Client: My binder covers a surface of strands and loops, where exposed tryptophans lie among charged side chains, on single-stranded DNA-binding protein from Micrococcales.

The target: MTNGVTITVVGWAATDPREVVGEGVPFTSFRVASTPRRYDARAGAWQDGRTEWFTVKAFRDTAVNVAGSVRKGDPVVVHGRLRTEEWDTESGPRTGLVVDAGAVGHDLSRGTAVFTRRTHATAEAPADTGAVTS

The starting minibinder: SSEELFKAILAFLKEMEKDIKEFAEKFIEFRLDEGYSKEETLKKAKELVKGMIELWNEEFYKKFLKR

Structure prediction before any mutation:
Amino acid sequence: MTNGVTITVVGWAATDPREVVGEGVPFTSFRVASTPRRYDARAGAWQDGRTEWFTVKAFRDTAVNVAGSVRKGDPVVVHGRLRTEEWDTESGPRTGLVVDAGAVGHDLSRGTAVFTRRTHATAEAPADTGAVTS
Amino acid sequence: SSEELFKAILAFLKEMEKDIKEFAEKFIEFRLDEGYSKEETLKKAKELVKGMIELWNEEFYKKFLKR
């Protein structure tokens, strides 16, 4: 069993993915806000729990596909490895949650999406219903 | 130049305002369509906007102050 934490985050993309940086390995990142629902027996109703914020990072082909697919406001599911990261802020160092994504998808419980298979440049599709670029 | 820096800062602030507005509008519309009360929706929207402002403040620092 490999050490580390694997996590699945369901939430909303709070930013567009940053431009894929092409020097070396492609890279992109975006922020996700996740607000779980919790039953509150005192109120007799489901209520919002605390919103948690994640930075989602993706590399290689995943980065390219995410940058072309995910937009701010999209409902998403992110699966990957959780770690903490420290960065400098005007108020001093701050720690945040980062998911190094193995998979990113739209949350279809909240809408629909059009899937386009990623193909290499020589493939010819007989017919398709979406934009296919290679 | 100081003129180019000022223009870059203004562009950053416009992007931040647009980003936060677009996300908040989508969130509010979604919550009201799902039957959440207006009061509960506005309280959560305020919380989310605060969080987005913090994200943008960190991006501002990285872009203009750290380097």

Consultant: Two binder helices lie against that surface. The structures and outcomes here are all predictions, with no measured affinities behind them. Each variant swaps binder residues in the running best, initially your starting design.

Client: Would glutamate 54 to tryptophan with glutamate 58 to phenylalanine be expected to raise or lower binding?

Consultant: Lower it, most likely. Both glutamates, on helix 2, form salt bridges with target Arg94, and Glu58 also engages target Arg31, Trp87 and Thr89. The variant has no reliable pose, perhaps because aromatic rings cannot replace those charges.

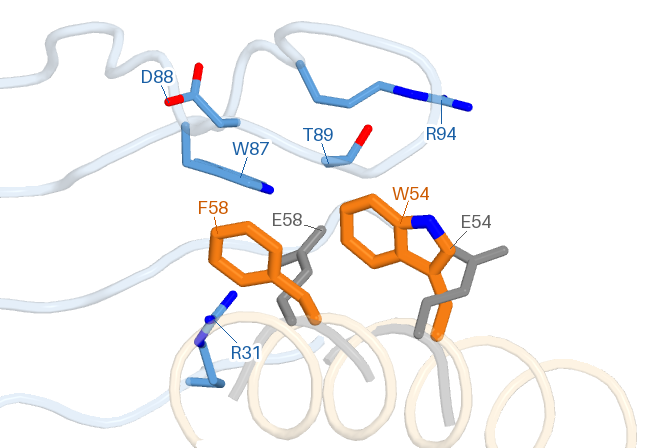
Glutamate 54 to tryptophan and glutamate 58 to phenylalanine, old side chains gray and new orange, with target Arg31, Trp87 and Arg94 in blue. In every panel, a dashed line is a polar contact in that particular model; some don't hold up in repeat predictions, and the text doesn't count them.

Client: Characterise the effect of leucine 48 to histidine.

Consultant: Unfavourable: predicted binding suffers. Leu48, on helix 2, rests against target Thr51 and Trp53. Histidine leaves the binder's placement uncertain, plausibly being too polar for this patch.

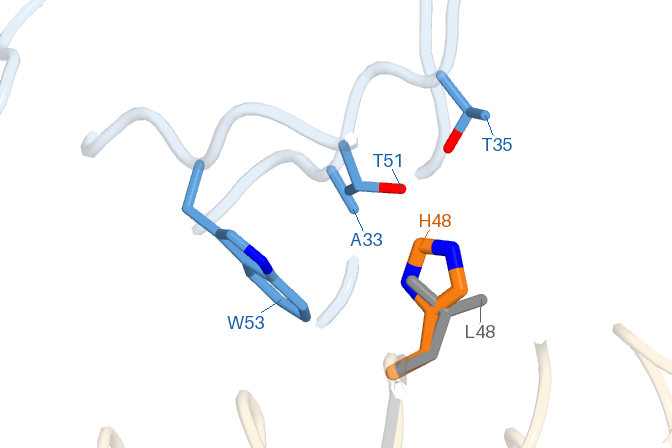
Leucine 48 to histidine, overlaid on the earlier pose, near target Thr51 and Trp53.

Client: Gain, loss or no change from aspartate 19 to phenylalanine with lysine 44 to glutamate?

Consultant: A predicted loss. Asp19, on helix 1, pairs with target Lys72, while Lys44, on helix 2, lies against target Asp48. No dependable pose emerges, and either charge change could be responsible.

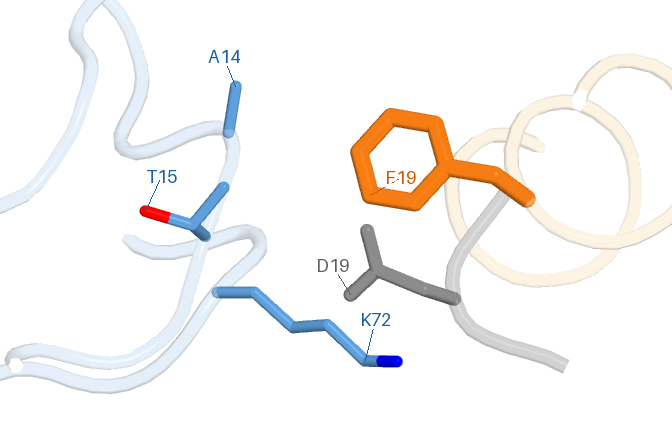
Aspartate 19 to phenylalanine, near target Ala14, Thr15 and Lys72.

Client: Does aspartate 33 to alanine make a better or a worse binder?

Consultant: Neither; it is predicted to stay comparable. This helix 1 position makes no lasting target contact either way. The starting design remains the running best.

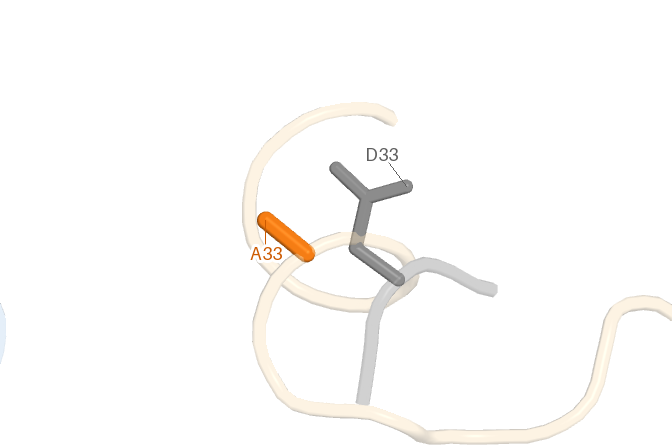
Aspartate 33 to alanine, with no target residue close enough to draw.

Client: Is glutamate 40 to asparagine with leucine 65 to lysine harmful or helpful?

Consultant: Harmful, by prediction. These helix 2 residues only graze target Arg37 and Glu90, respectively, yet the variant cannot be placed confidently. Such faint contacts do not explain that.

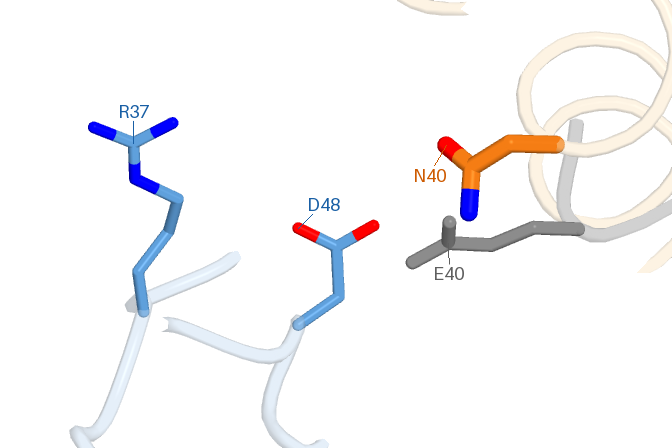
Glutamate 40 to asparagine, near target Arg37 and Asp48.

Client: Estimate whether isoleucine 53 to lysine improves, impairs or maintains binding.

Consultant: It likely improves binding, and becomes the running best. Neither side chain at this helix 2 position steadily touches the target, so direct contacts offer no explanation.

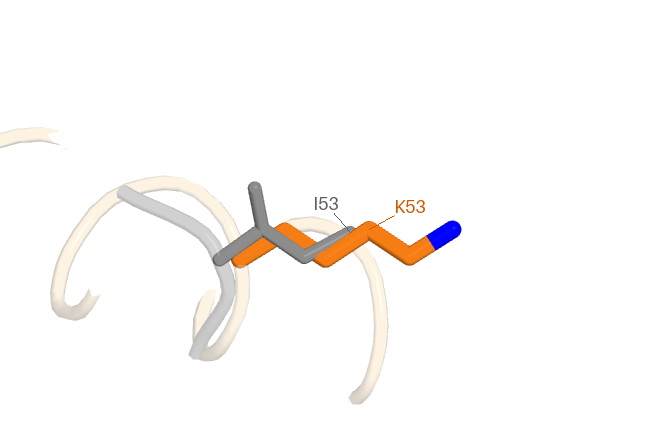
Isoleucine 53 to lysine, with no target residue close enough to draw.

Client: Would lysine 44 to tyrosine be expected to raise or lower binding?

Consultant: Lower it sharply, most likely. In the running best, Lys44 lies against target Thr35 and Asp48 and hydrogen-bonds to target Thr51. Tyrosine yields no trustworthy pose, suggesting that this polar site prefers a flexible, positive side chain.

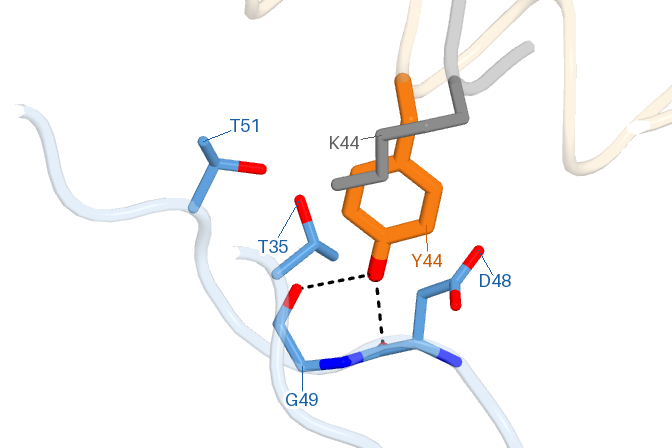
Lysine 44 to tyrosine, near target Thr35, Asp48 and Thr51.

Client: Characterise the effect of lysine 50 to glutamate with lysine 62 to alanine.

Consultant: Neutral: modelled binding is about the same. Neither helix 2 position holds a target contact before or after, and the swaps are not kept.

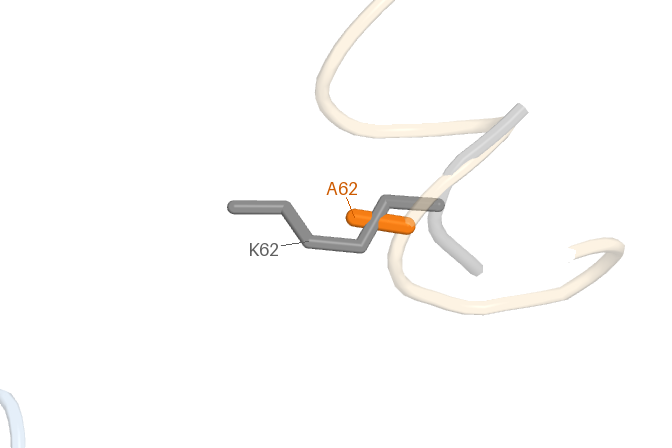
Lysine 62 to alanine, with no target residue close enough to draw.

Client: Gain, loss or no change from glutamate 58 to tyrosine?

Consultant: A computed loss. Glu58 hydrogen-bonds to the target's Trp87, touches its Thr89 and pairs with its Arg94. With tyrosine the pose is doubtful, possibly for want of that salt bridge.

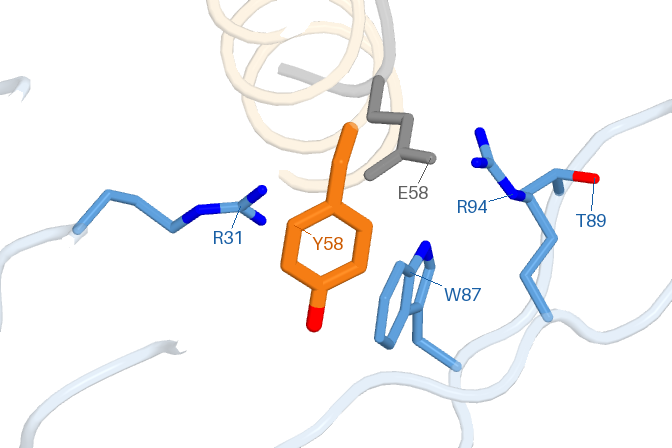
Glutamate 58 to tyrosine, near target Trp87, Thr89 and Arg94.

Client: Does glutamate 58 to lysine make a better or a worse binder?

Consultant: A worse one, as modelled, again without a settled pose. Lysine would put a positive charge where glutamate pairs with target Arg94, so the site seems to want an acid.

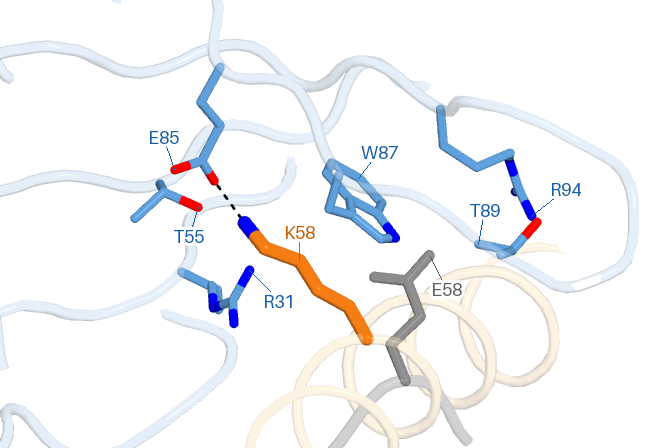
Glutamate 58 to lysine, near target Arg31, Trp87 and Arg94.

Client: Is phenylalanine 30 to glutamine harmful or helpful?

Consultant: Neither, the predictions suggest. Phe30, on helix 1, meets target Trp12 and Arg110. Glutamine retains only the tryptophan contact, so the ring appears dispensable, though the running best keeps it.

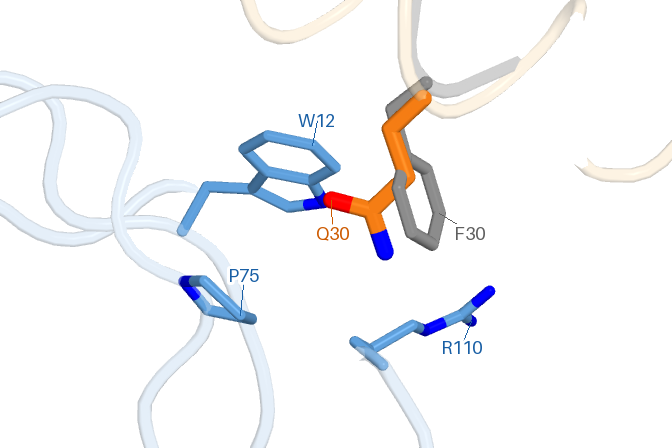
Phenylalanine 30 to glutamine, near target Trp12, Pro75 and Arg110.

Client: Estimate whether aspartate 19 to glutamine improves, impairs or maintains binding.

Consultant: It likely impairs binding. Neutral glutamine cannot reproduce the salt bridge to target Lys72, and the placement becomes unreliable. Polarity alone is apparently not enough.

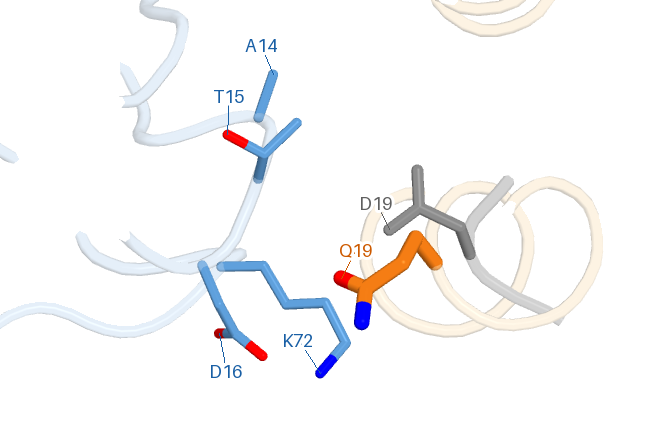
Aspartate 19 to glutamine, near target Asp16 and Lys72.

Client: Would methionine 52 to leucine be expected to raise or lower binding?

Consultant: Raise it, most likely. Met52, on helix 2, touches target Trp53; leucine keeps that contact and adds target Ala14. Its branched shape may fill the space better, and it is carried forward.

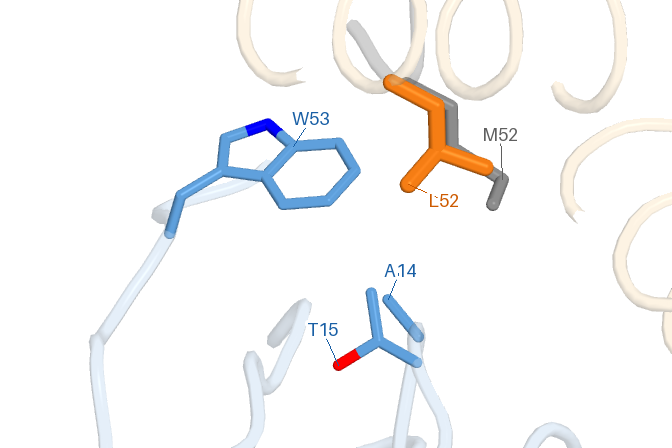
Methionine 52 to leucine, near target Ala14, Thr15 and Trp53.

Client: Characterise the effect of leucine 48 to histidine with leucine 52 to serine.

Consultant: Very unfavourable: predicted binding suffers greatly. Both leucines cover target Trp53, and no credible pose survives their replacement. Losing that hydrophobic cover is the probable cause, though serine is not tried alone.

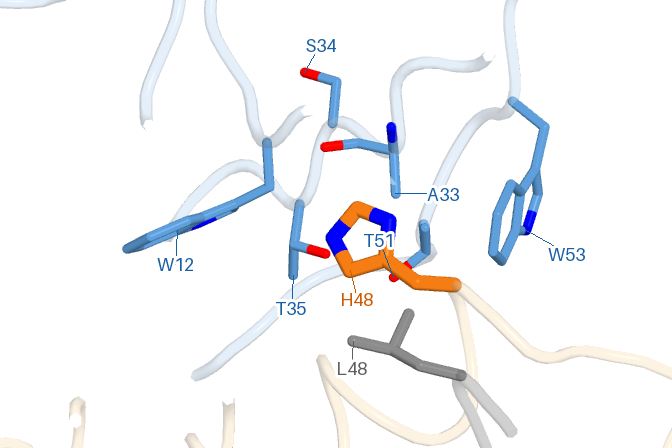
Leucine 48 to histidine, overlaid on the earlier pose, near target Trp12, Thr51 and Trp53.

Client: Gain, loss or no change from leucine 55 to isoleucine?

Consultant: A predicted gain, giving a new running best. Both side chains reach from helix 2 to target Arg31 and Trp53. With the same partners, a snugger fit is only a guess.

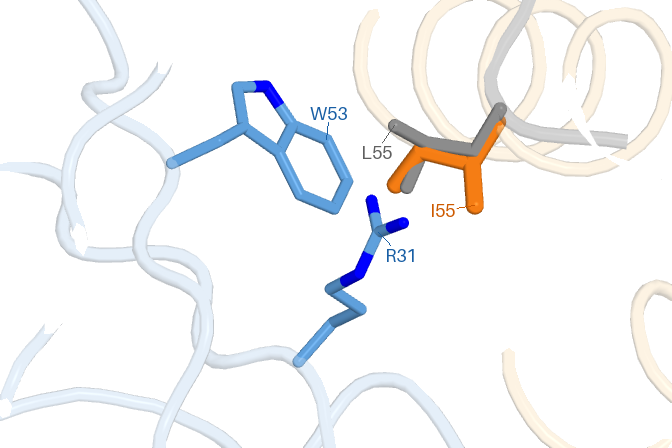
Leucine 55 to isoleucine, near target Arg31 and Trp53.

Client: Does the binder's arginine 31 to glutamine make it better or worse?

Consultant: Worse, by prediction. This helix 1 arginine pairs with target Asp48, despite the nearby positive charge of target Arg37. Glutamine merely brushes target Trp12. Binder Glu40 also loses its bridge to target Arg37, and binder Lys44 its contact with target Asp48, so the arginine may steady this whole region.

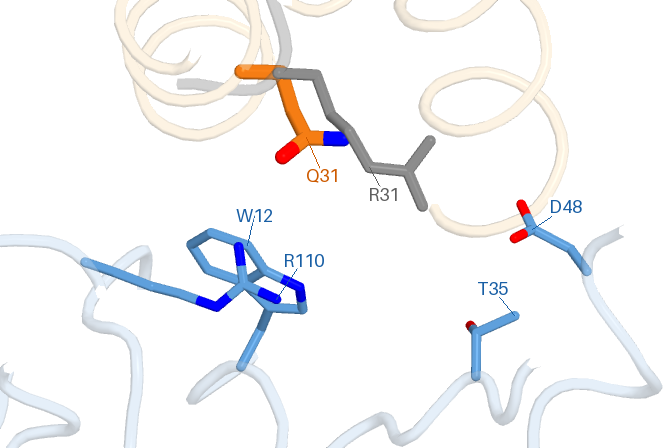
Arginine 31 to glutamine, near target Trp12, Thr35 and Asp48.

Client: Is arginine 31 to tyrosine harmful or helpful?

Consultant: Very harmful, as computed, with no convincing pose. Tyrosine also forfeits the bridge to target Asp48, and its rigid ring may be harder to accommodate.

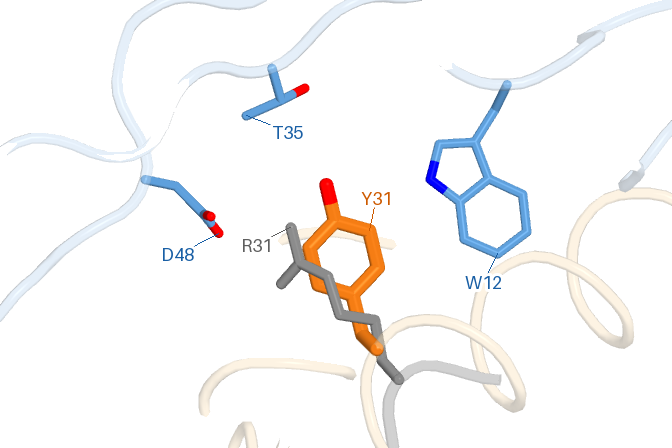
Arginine 31 to tyrosine, overlaid on the earlier pose, near target Trp12, Thr35 and Asp48.

Client: Estimate whether phenylalanine 27 to tyrosine with glutamate 58 to aspartate improves, impairs or maintains binding.

Consultant: It likely improves binding, and both swaps are kept. On helix 1, either ring rests on target Trp12. The shorter acid stops packing against the target's Trp87 but still hydrogen-bonds to it, touches its Thr89 and pairs with its Arg94. Elsewhere, binder Glu40 gains packing and a backbone hydrogen bond at target Asp48, and binder Glu59 gains a salt bridge with target Arg18. Neither swap can be credited alone.

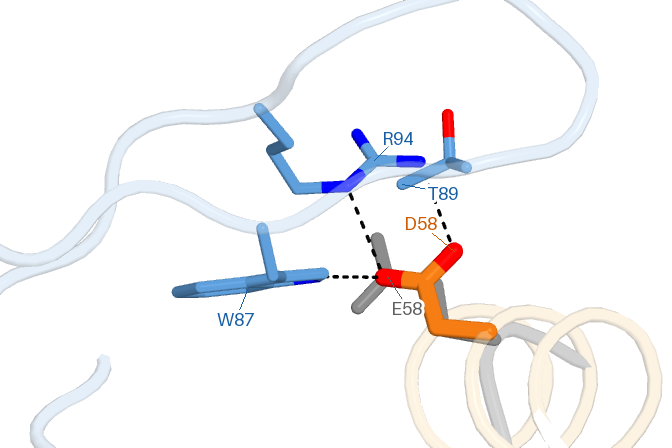
Glutamate 58 to aspartate, near target Trp87, Thr89 and Arg94.

Client: Would tyrosine 61 to tryptophan be expected to raise or lower binding?

Consultant: Lower it, most likely, so tyrosine stays. Either ring, late in helix 2, lies against target Asp88, Thr89 and Glu90. Binder Glu40 stops packing against target Asp48, but the local contacts give no clear reason.

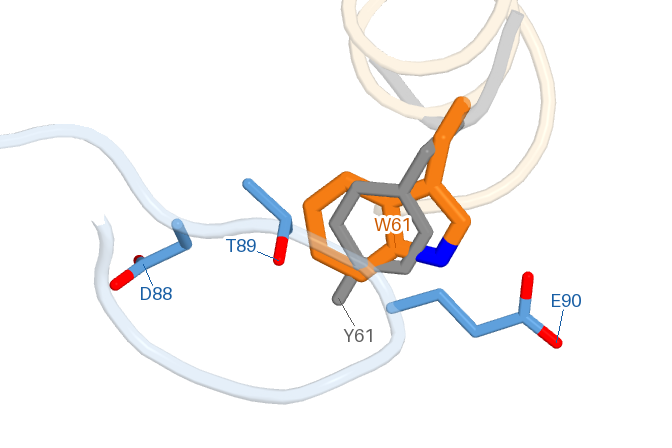
Tyrosine 61 to tryptophan, near target Asp88, Thr89 and Glu90.

Client: Which design is best overall?

Consultant: The one carrying Tyr27, Leu52, Lys53, Ile55 and Asp58. It is predicted to bind far better than the start, with a confidently modelled interface.

Its sequence: SSEELFKAILAFLKEMEKDIKEFAEKYIEFRLDEGYSKEETLKKAKELVKGLKEIWNDEFYKKFLKR

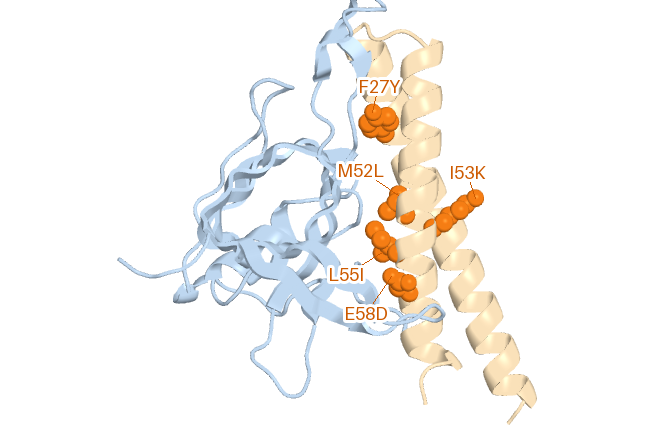
The final complex, target pale blue and binder pale orange, with side chains that differ from the start as orange spheres.

Client: What does this target want from a binder?

Consultant: The predictions favour branched hydrophobic side chains at binder positions 48, 52 and 55, covering target Trp53. Binder Tyr27 and Phe30 cover target Trp12, though glutamine serves comparably at 30, and tyrosine is preferred to tryptophan at 61.

Around that core they favour complementary charges: binder Asp19 facing target Lys72, binder Arg31 and Lys44 beside target Asp48, and an acid at binder position 58 by target Trp87 and Arg94. They also prefer lysine at binder position 53, without any steady contact. They argue against polar residues over target Trp53, and against neutralising or reversing those charges, including trading them for aromatic bulk.